Shaping a minibinder against N-acetylmuramoyl-L-alanine amidase

The target is an N-acetylmuramoyl-L-alanine amidase, a type of enzyme that cleaves bacterial cell-wall peptidoglycan. All complexes here are computer models, and all binding outcomes are predictions rather than measurements.

The target sequence, possibly a single domain: MREATNYIVVHCSASPASAAHVDAKEIDRWHRKRGWLKIGYHFVITRDAVLQKGRDLDAPGAHVQGHNHEAIGICLVGGTKDDWKTPEDNFTHRQLALLHVILKELRSFYPKANIVGHWELDPKKACPVFDIRKYLADRPELAPVS

The starting 64-residue binder: MTKEERKKRLEEKGIDVKELKEKLKKNKKKDKPYVEKKDGFGKFVMTIESAEKFEEAPLLFLSQ

Computed backbone of the complex, before any changes:
């Protein structure tokens, strides 16, 4: 069981906008090929704005080294150009709206958790590629309760 | 926070879980399908359309 929830970490799948097949099952396949038991994220938001479950919310993730026992991971499908390498902010308005919905509900359960992008805990990363700080600034109701 | 605690919040709000699930199933005919069982991942999904239409859908999602 996850003993604390200090972070809600937003990730991208690092896949192109055109890769509409990418979902929790596909990411699970990728992560199992890396040697993990299952998908490392707790939630996935697909290109067509469907929220899917990954790991059990009460279990530790495998999505942010050093913080997996204290962090919920949410992955938005996208984040690269068609080369699967070059960062590109290609998330749809519907994906970002669904992210807002789930973050708002999670905030009600975890009033003090810090919502961050992956790069804020691992500065070598571009993930989640879109401007998470501006996204959160535009949605003050997502701010932690002190 | 546990799944049981999330389920308790549904109960405190007086939500008829069976009725809400039926409304979500009907809604999926117009949107991406709600998938109840699928390789451990598709037991419950929430589309943006359902989230916008049914205020309690996010809480139900987290409680399942």
């Amino acid at each position: 069981m996850r003993e604390a929830t200090n972070y809600i970490v937003v990730h991208c799948s690092a896949s192109p906008a055109s890769a509409a097949h990418v979902d929790a099952k596909e990411i699970d396949r990728w992560h199992r090929k890396r040697g993990w038991l299952k998908i490392g994220y707790h939630f996935v938001i697909t290109r067509d704005a469907v929220l899917q479950k990954g790991r059990d919310l009460d279990a530790p993730g495998a999505h942010v080294q050093g913080h997996n026992h204290e962090a919920i991971g949410i992955c938005l499908v996208g984040g690269t150009k068609d080369d699967w390498k070059t960062p590109e902010d290609n998330f749809t308005h519907r994906q970002l709206a669904l992210l807002h919905v789930i973050l708002k509900e999670l905030r009600s359960f975890y009033p003090k958790a810090n919502i961050v992008g992956h790069w804020e805990l691992d500065p070598k990363k571009a993930c989640p590629v879109f401007d998470i700080r501006k996204y959160l600034a535009d949605r003050p109701e997502l701010a932690p309760v002190s | 926070m546990t799944k049981e605690e999330r389920k308790k919040r549904l109960e405190e709000k007086g939500i008829d879980v069976k009725e809400l699930k039926e409304k979500l199933k009907k809604n999926k005919k117009k949107d991406k399908p709600y998938v109840e069982k699928k390789d451990g991942f598709g037991k419950f999904v929430m589309t943006i359309e359902s989230a916008e239409k049914f205020e309690e859908a996010p809480l139900l999602f987290l409680s399942q």

The target's site includes a strand running from Ala49 to Lys53 and a neighbouring helix bearing Val101, Ile102, Glu105, Leu106 and Phe109. A loop carrying Asp58 and a short helix carrying Ala24, Lys25 and Asp28 complete it. The binder sets its second strand beside the target's strand, its third helix against the long helix, and its first helix near target Asp58 and Phe109.

Each step alters the incumbent, the best design so far. Substitutions always refer to the binder, and because they come in groups, their individual effects can only be inferred.

Do Asp31Gly, Gly42Asp and Lys43Gln damage binding?

Result: They don't; predicted binding improves, and this becomes the incumbent. In the second strand, Asp42 gains backbone hydrogen bonding with target Lys53, while Gln43 lies against target Val50 and Gln52 and hydrogen-bonds to the latter. Neither predecessor held a steady contact, so better strand pairing is a plausible cause. Loop position 31 stays uninvolved.

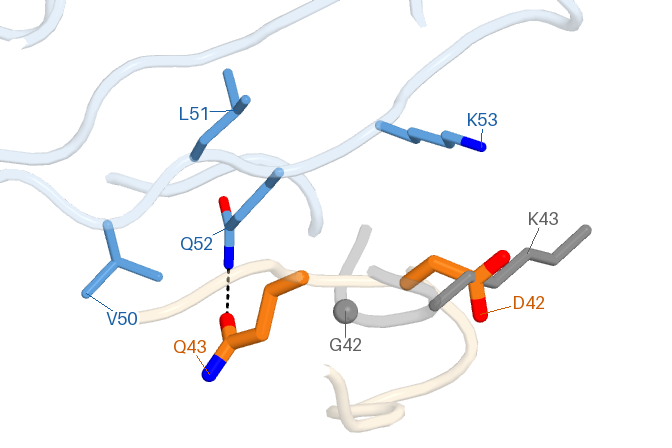
Lys43Gln and Gly42Asp beside target Val50 to Lys53, with the old binder overlaid on the new pose, old side chains gray, new ones orange and target residues blue. These views use one predicted model apiece and draw its polar contacts as dashes; the description keeps to bonds found in a majority of the models.

Which binds more tightly, the incumbent or a variant with Glu55Lys and Leu62Met?

Result: The incumbent is predicted to. In the third helix, Leu62 nestles among target Phe43, Ile102, Glu105 and Leu106, whereas methionine rests only on target Leu51. Branched leucine seems to fit this mostly hydrophobic pocket better. Position 55 just grazes target Glu105 with either charge.

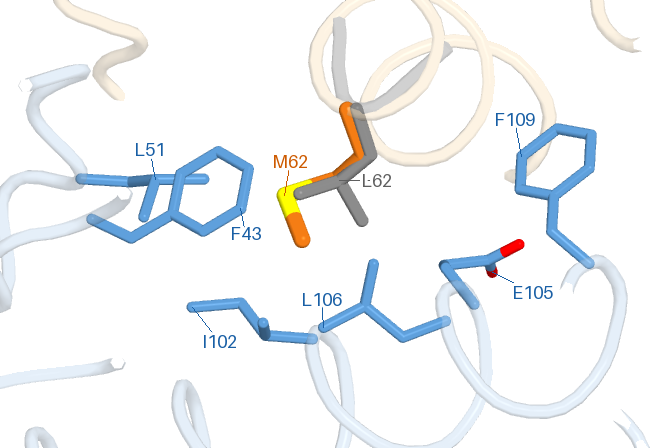
Leu62Met with target Phe43, Leu51, Ile102, Glu105, Leu106 and Phe109.

Is a variant with Arg6Tyr, Phe61Leu and Leu62Phe predicted to bind more strongly?

Result: No, it appears to bind far more weakly. In the first helix, tyrosine keeps arginine's contact with target Phe109 but loses the salt bridge to Asp58 and the hydrogen bond to Tyr110. Leu61 gives up packing against target Lys53, and Phe62, perhaps too bulky for the pocket, reaches only target Phe43.

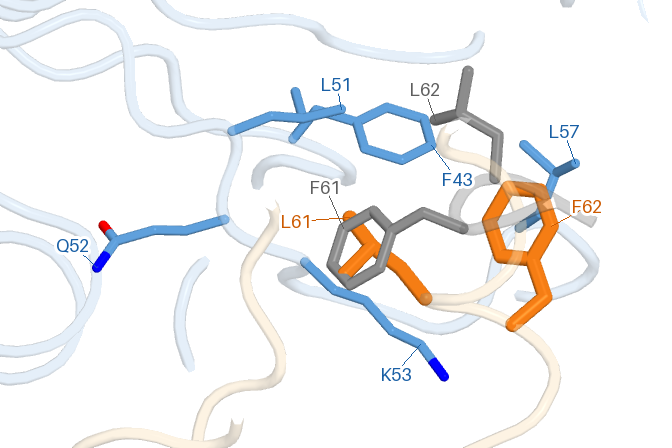
Leu62Phe and Phe61Leu near target Phe43, Leu51 and Lys53, with the old binder overlaid on the new pose.

True or false: Pro58Val with Gln64Leu strengthens binding?

Result: True, computed binding improves, and both are kept. Val58 covers target Val101 and Glu105 as proline did, and terminal residue 64 still only brushes target Lys53. Nearby, binder Glu55 gains a salt bridge to target Lys104. Restoring the backbone NH that proline lacks may let the third helix settle better.

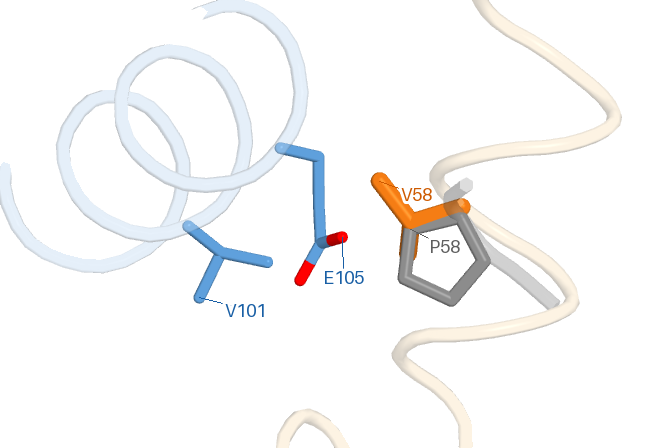
Pro58Val against target Val101 and Glu105.

How would you characterise the impact of Lys37Glu and Phe54Ile on the bound state?

Result: It is destabilised in the model, so the incumbent stays. Neither position, in the first strand and third helix respectively, holds a steady target contact before or after. Small packing shifts elsewhere do not explain the loss.

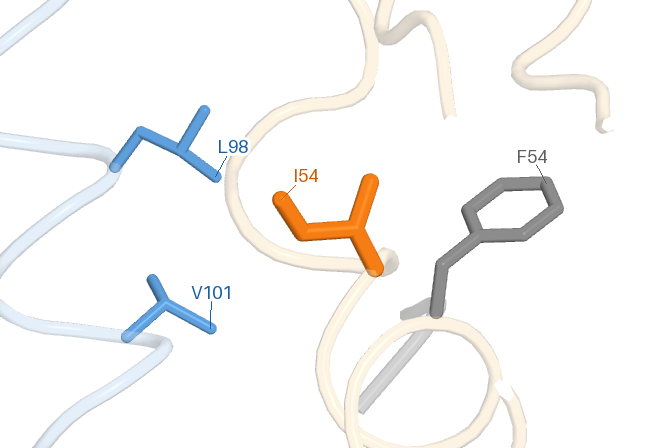
Phe54Ile near target Leu98 and Val101.

How is binding affected by Thr2Arg and Met46Phe?

Result: Very negatively, by prediction, and the pair is dropped. Arg2 reaches the target's Met1 and the backbone of its Arg2. In the loop after the second strand, Phe46 keeps methionine's contact with target Leu98 and adds a backbone hydrogen bond to Arg94, but leaves Leu51. A rigid ring may fit poorly here, though the contacts hardly account for so large a drop.

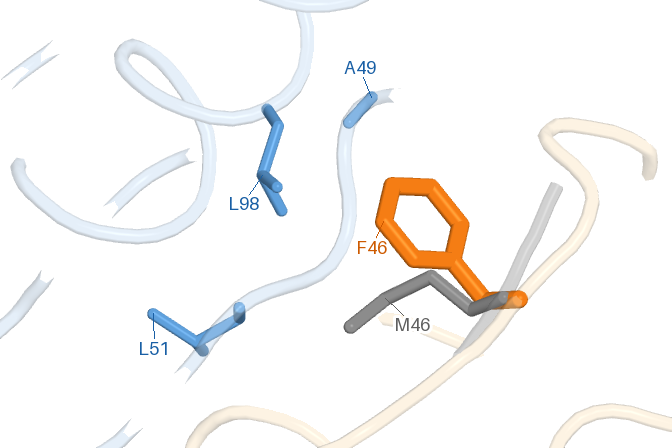
Met46Phe near target Ala49, Leu51 and Leu98.

Do Gln43Phe, Glu55Gly and Phe61Leu damage binding?

Result: They do; predicted binding suffers badly. Binder Phe43 still covers target Val50 and Gln52, but its ring cannot make glutamine's hydrogen bond. Gly55 forfeits the salt bridge to target Lys104 and may loosen the helix, while Leu61 loses hold of target Leu51 and Lys53.

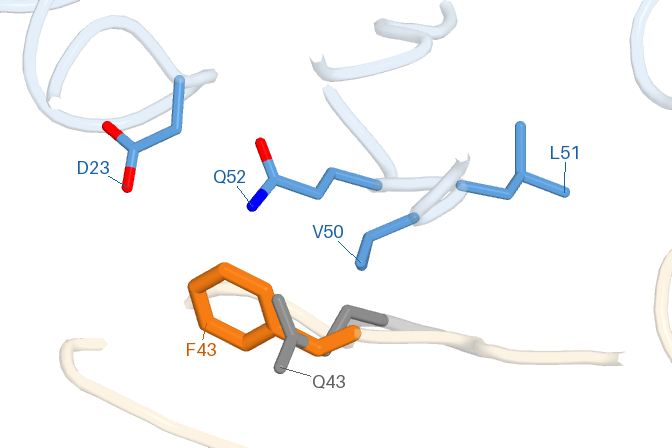
Gln43Phe beside target Val50, Leu51 and Gln52.

Which binds more tightly, a variant with Arg6Leu and Asp42Glu or the incumbent?

Result: The model favors the incumbent. Leu6 still touches target Phe109 but loses Leu57 and, being uncharged, the salt bridge to Asp58. Glu42 preserves the backbone pairing with target Lys53 without packing against it.

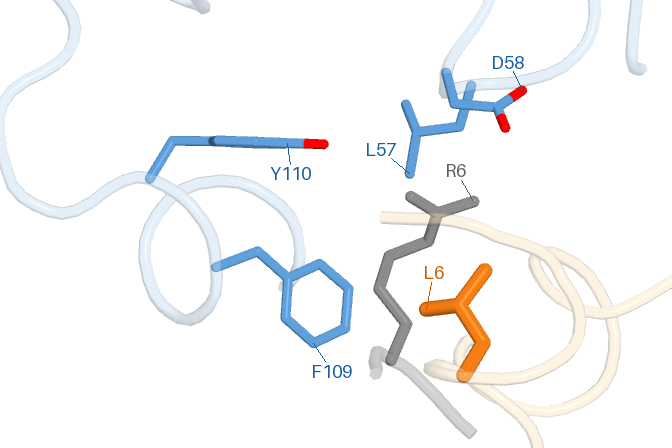
Arg6Leu with target Leu57, Asp58, Phe109 and Tyr110.

Is a variant with Glu55Arg, Phe61Met and Leu64Val predicted to bind more strongly?

Result: No, it appears much weaker. Arg55 swaps the salt bridge with target Lys104 for one with Glu105. Met61 spreads over target Leu51, Gln52 and Lys53, and the backbone hydrogen bond to Lys53 passes to Val64. These look like fair trades, but binder Leu62 also leaves target Ile102, suggesting a less well seated helix.

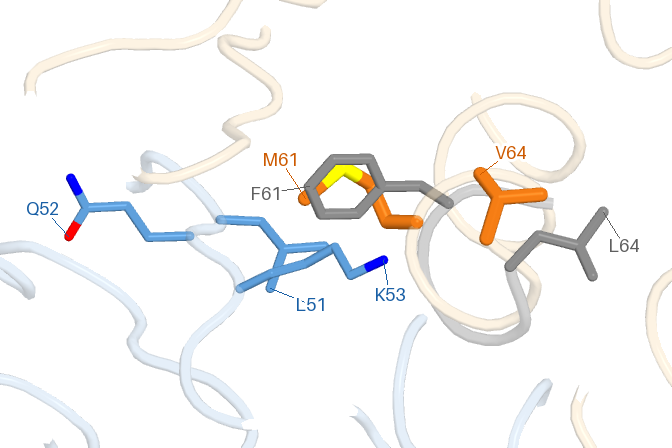
Phe61Met and Leu64Val beside target Leu51, Gln52 and Lys53.

True or false: Met46Pro with Ile48Asp strengthens binding?

Result: True, modelled binding improves, giving a new incumbent. Met46 had covered target Leu51 and Leu98, and Ile48 target Arg94, Ala97 and Leu98; their replacements hardly touch the target. Binder Phe44 now meets target Leu51, and Val58 reaches Ile102. Proline may stiffen the loop and aspartate may suit the nearby positive target Arg94, but the contacts alone do not explain the gain.

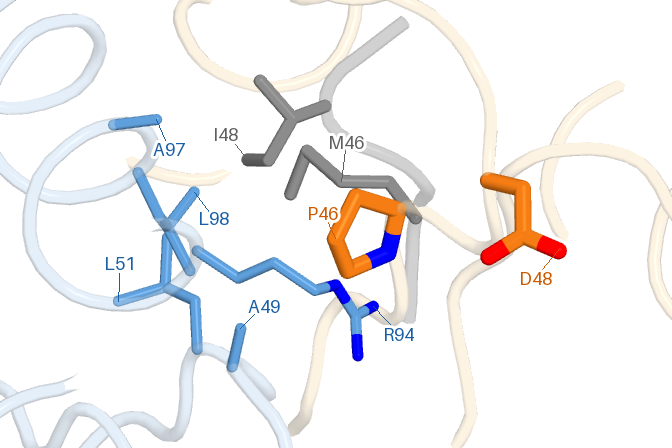
Met46Pro and Ile48Asp near target Ala49, Leu51, Arg94, Ala97 and Leu98.

What is the impact of Arg9Lys, Phe44Ala and Glu55Arg on the bound state?

Result: It is predicted to be destabilised, so the incumbent stands. Lys9 reproduces arginine's contacts with target Ser108 and Phe109. Ala44 retains backbone pairing with target Leu51 but lacks a ring to cover it. Arg55 again turns from target Lys104 to Glu105, and binder Leu62 again leaves target Ile102.

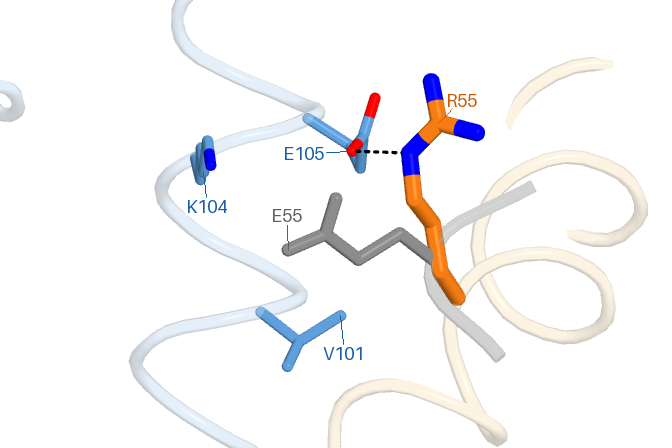
Glu55Arg with target Val101, Lys104 and Glu105.

How is binding affected by Thr2Arg and Ser63Ala?

Result: Positively, in the model, and both are carried forward. Threonine only skimmed target Asp58; the longer arginine lies against it and the target's Met1, and hydrogen-bonds to the backbone of target Arg2. Ala63, which favors helices, keeps serine's contact with target Phe109. Binder Arg6 also regains its hydrogen bond to target Tyr110. The earlier loss with Thr2Arg may therefore have come from Met46Phe, although the surrounding sequence has since changed.

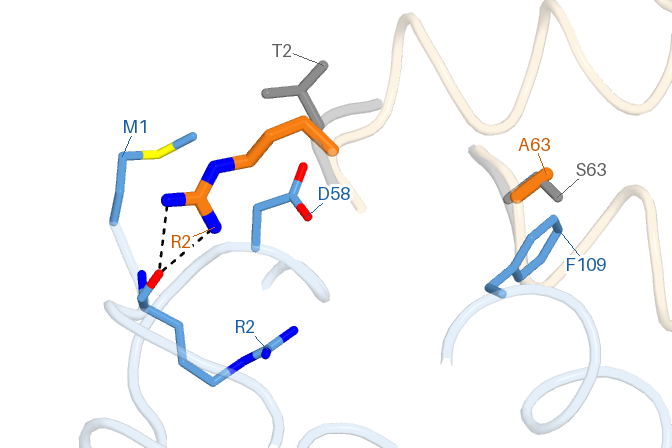
Thr2Arg and Ser63Ala with target Met1, Arg2, Asp58 and Phe109.

Do Arg6Tyr, Gln43Lys and Ala63Ser damage binding?

Result: They do; computed binding falls steeply. Tyr6 packs against target Leu57 and Phe109 without arginine's bonds to Asp58 and Tyr110. Lys43 likewise keeps its packing but loses the hydrogen bond to target Gln52, and Ser63 leaves target Phe109. Packing apparently cannot replace these polar links.

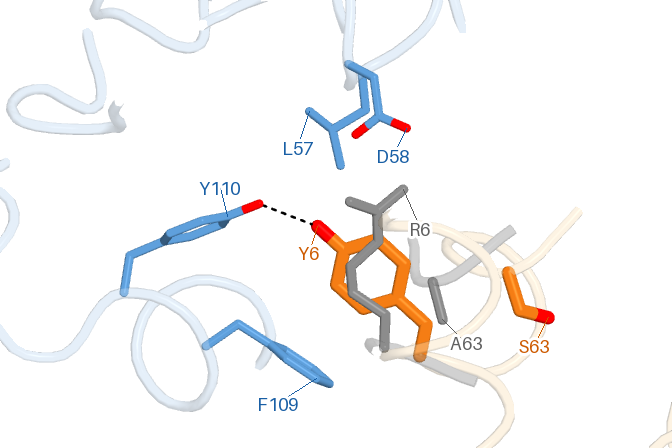
Arg6Tyr and Ala63Ser near target Leu57, Asp58, Phe109 and Tyr110, with the old binder overlaid on the new pose.

Which binds more tightly, the incumbent or a variant with Phe41Asn and Phe61Leu?

Result: The incumbent, by a wide predicted margin. In the second strand, Phe41 lies across target Ala24, Lys25 and Asp28, a patch that small, polar asparagine leaves uncovered. Leu61 still touches target Leu51 and Lys53 but loses the backbone hydrogen bond.

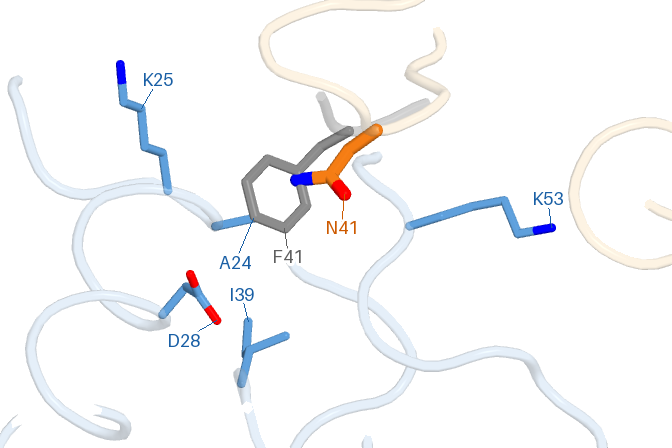
Phe41Asn near target Ala24, Lys25, Asp28, Ile39 and Lys53.

Is a variant with Arg6Val, Val58Ile and Phe61Trp predicted to bind more strongly?

Result: No, it appears far weaker. Val6 keeps only target Phe109, although binder Arg2 takes over the salt bridge to Asp58. Ile58 trades target Ile102 and Glu105 for Leu51, and Trp61 adds target Phe43 and Gln52. The extra bulk may displace the helix, so touching more of the target need not help.

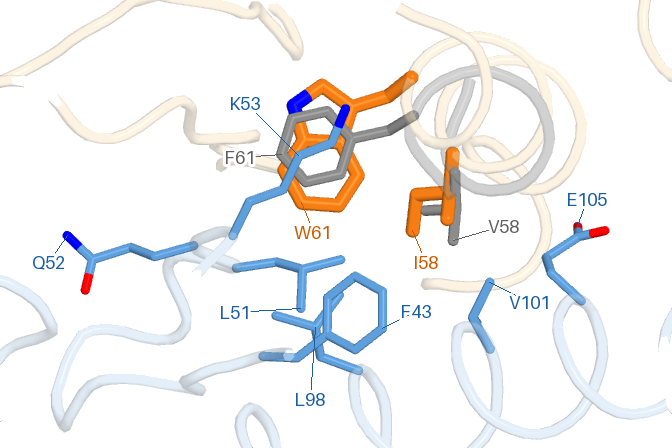
Val58Ile and Phe61Trp among target Phe43, Leu51, Gln52, Lys53, Val101 and Glu105.

True or false: Glu55His with Ala63Val strengthens binding?

Result: False; predicted binding gets weaker. His55 touches target Val101 and hydrogen-bonds to Glu105, but gives up the salt bridge to Lys104. Val63, less suited to a helix than alanine, loses target Phe109, and binder Leu62 slips off target Ile102.

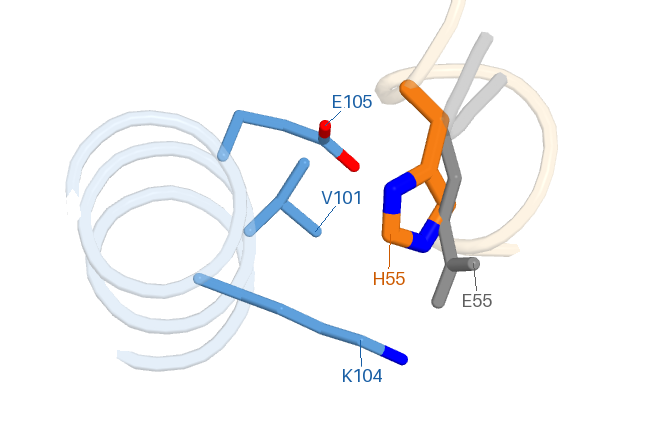
Glu55His with target Val101, Lys104 and Glu105.

How would you characterise the impact of Arg6Leu and Leu59Lys on the bound state?

Result: It is greatly destabilised in the model, and the incumbent holds. Leu6 loses target Leu57, Asp58 and Tyr110, keeping only Phe109. In the third helix, Lys59 still touches target Glu105 but forms no salt bridge and gives up Phe109, whose ring probably prefers a hydrophobic neighbour.

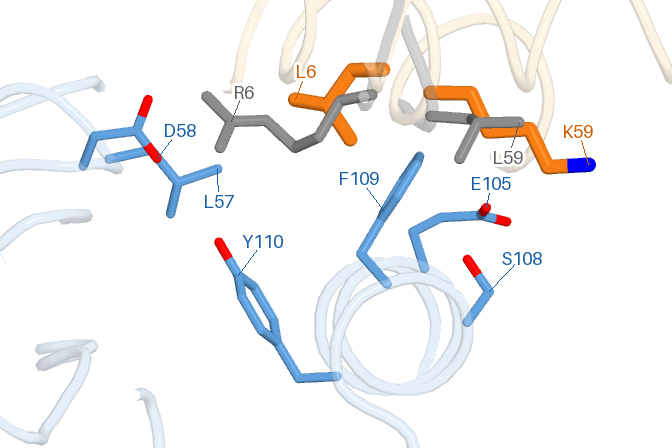
Arg6Leu and Leu59Lys near target Leu57, Asp58, Glu105, Phe109 and Tyr110.

The best design overall is the one reached with Thr2Arg and Ser63Ala, which also carries Asp31Gly, Gly42Asp, Lys43Gln, Met46Pro, Ile48Asp, Pro58Val and Gln64Leu. It is predicted to bind far better than the start, with a confidently modelled interface.

Its sequence: MRKEERKKRLEEKGIDVKELKEKLKKNKKKGKPYVEKKDGFDQFVPTDESAEKFEEAVLLFLAL

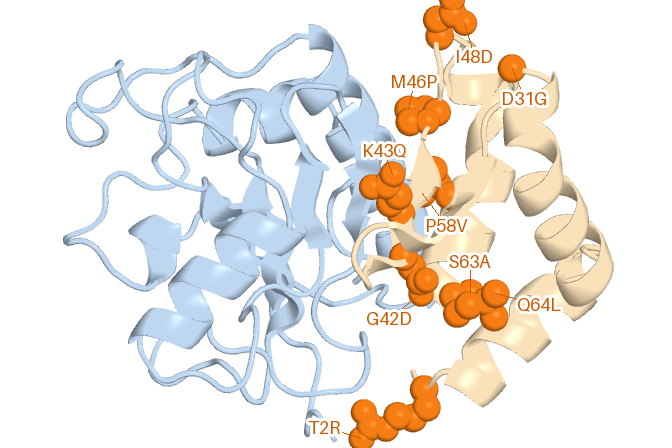
The whole final complex, with the target pale blue, the binder pale orange and side chains that differ from the start as orange spheres.

What does this target want? Allowing that no substitution is tested alone, the predictions favor a binder strand paired with target Leu51 and Lys53, with phenylalanines at 41 and 44 for packing, aspartate at 42, and glutamine at 43 to hydrogen-bond with target Gln52. They favor arginine at binder positions 6 and 2, beside target Asp58.

In the binder's third helix, they favor closely fitting hydrophobic side chains: Val58 against target Val101 and Ile102, Leu59 and Ala63 against Phe109, Phe61 against Leu51 and Lys53, and Leu62 in the pocket between Phe43 and Leu106. Binder Glu55 supplies a negative charge for target Lys104, while positions 46 and 48 can do without large hydrophobic groups.

The predictions discourage an uncharged residue at binder position 6, a positive one at 55 or 59, a ring at 46, small residues at 41 or 44, and any of the tested replacements for Phe61 and Leu62, whether leaner or bulkier.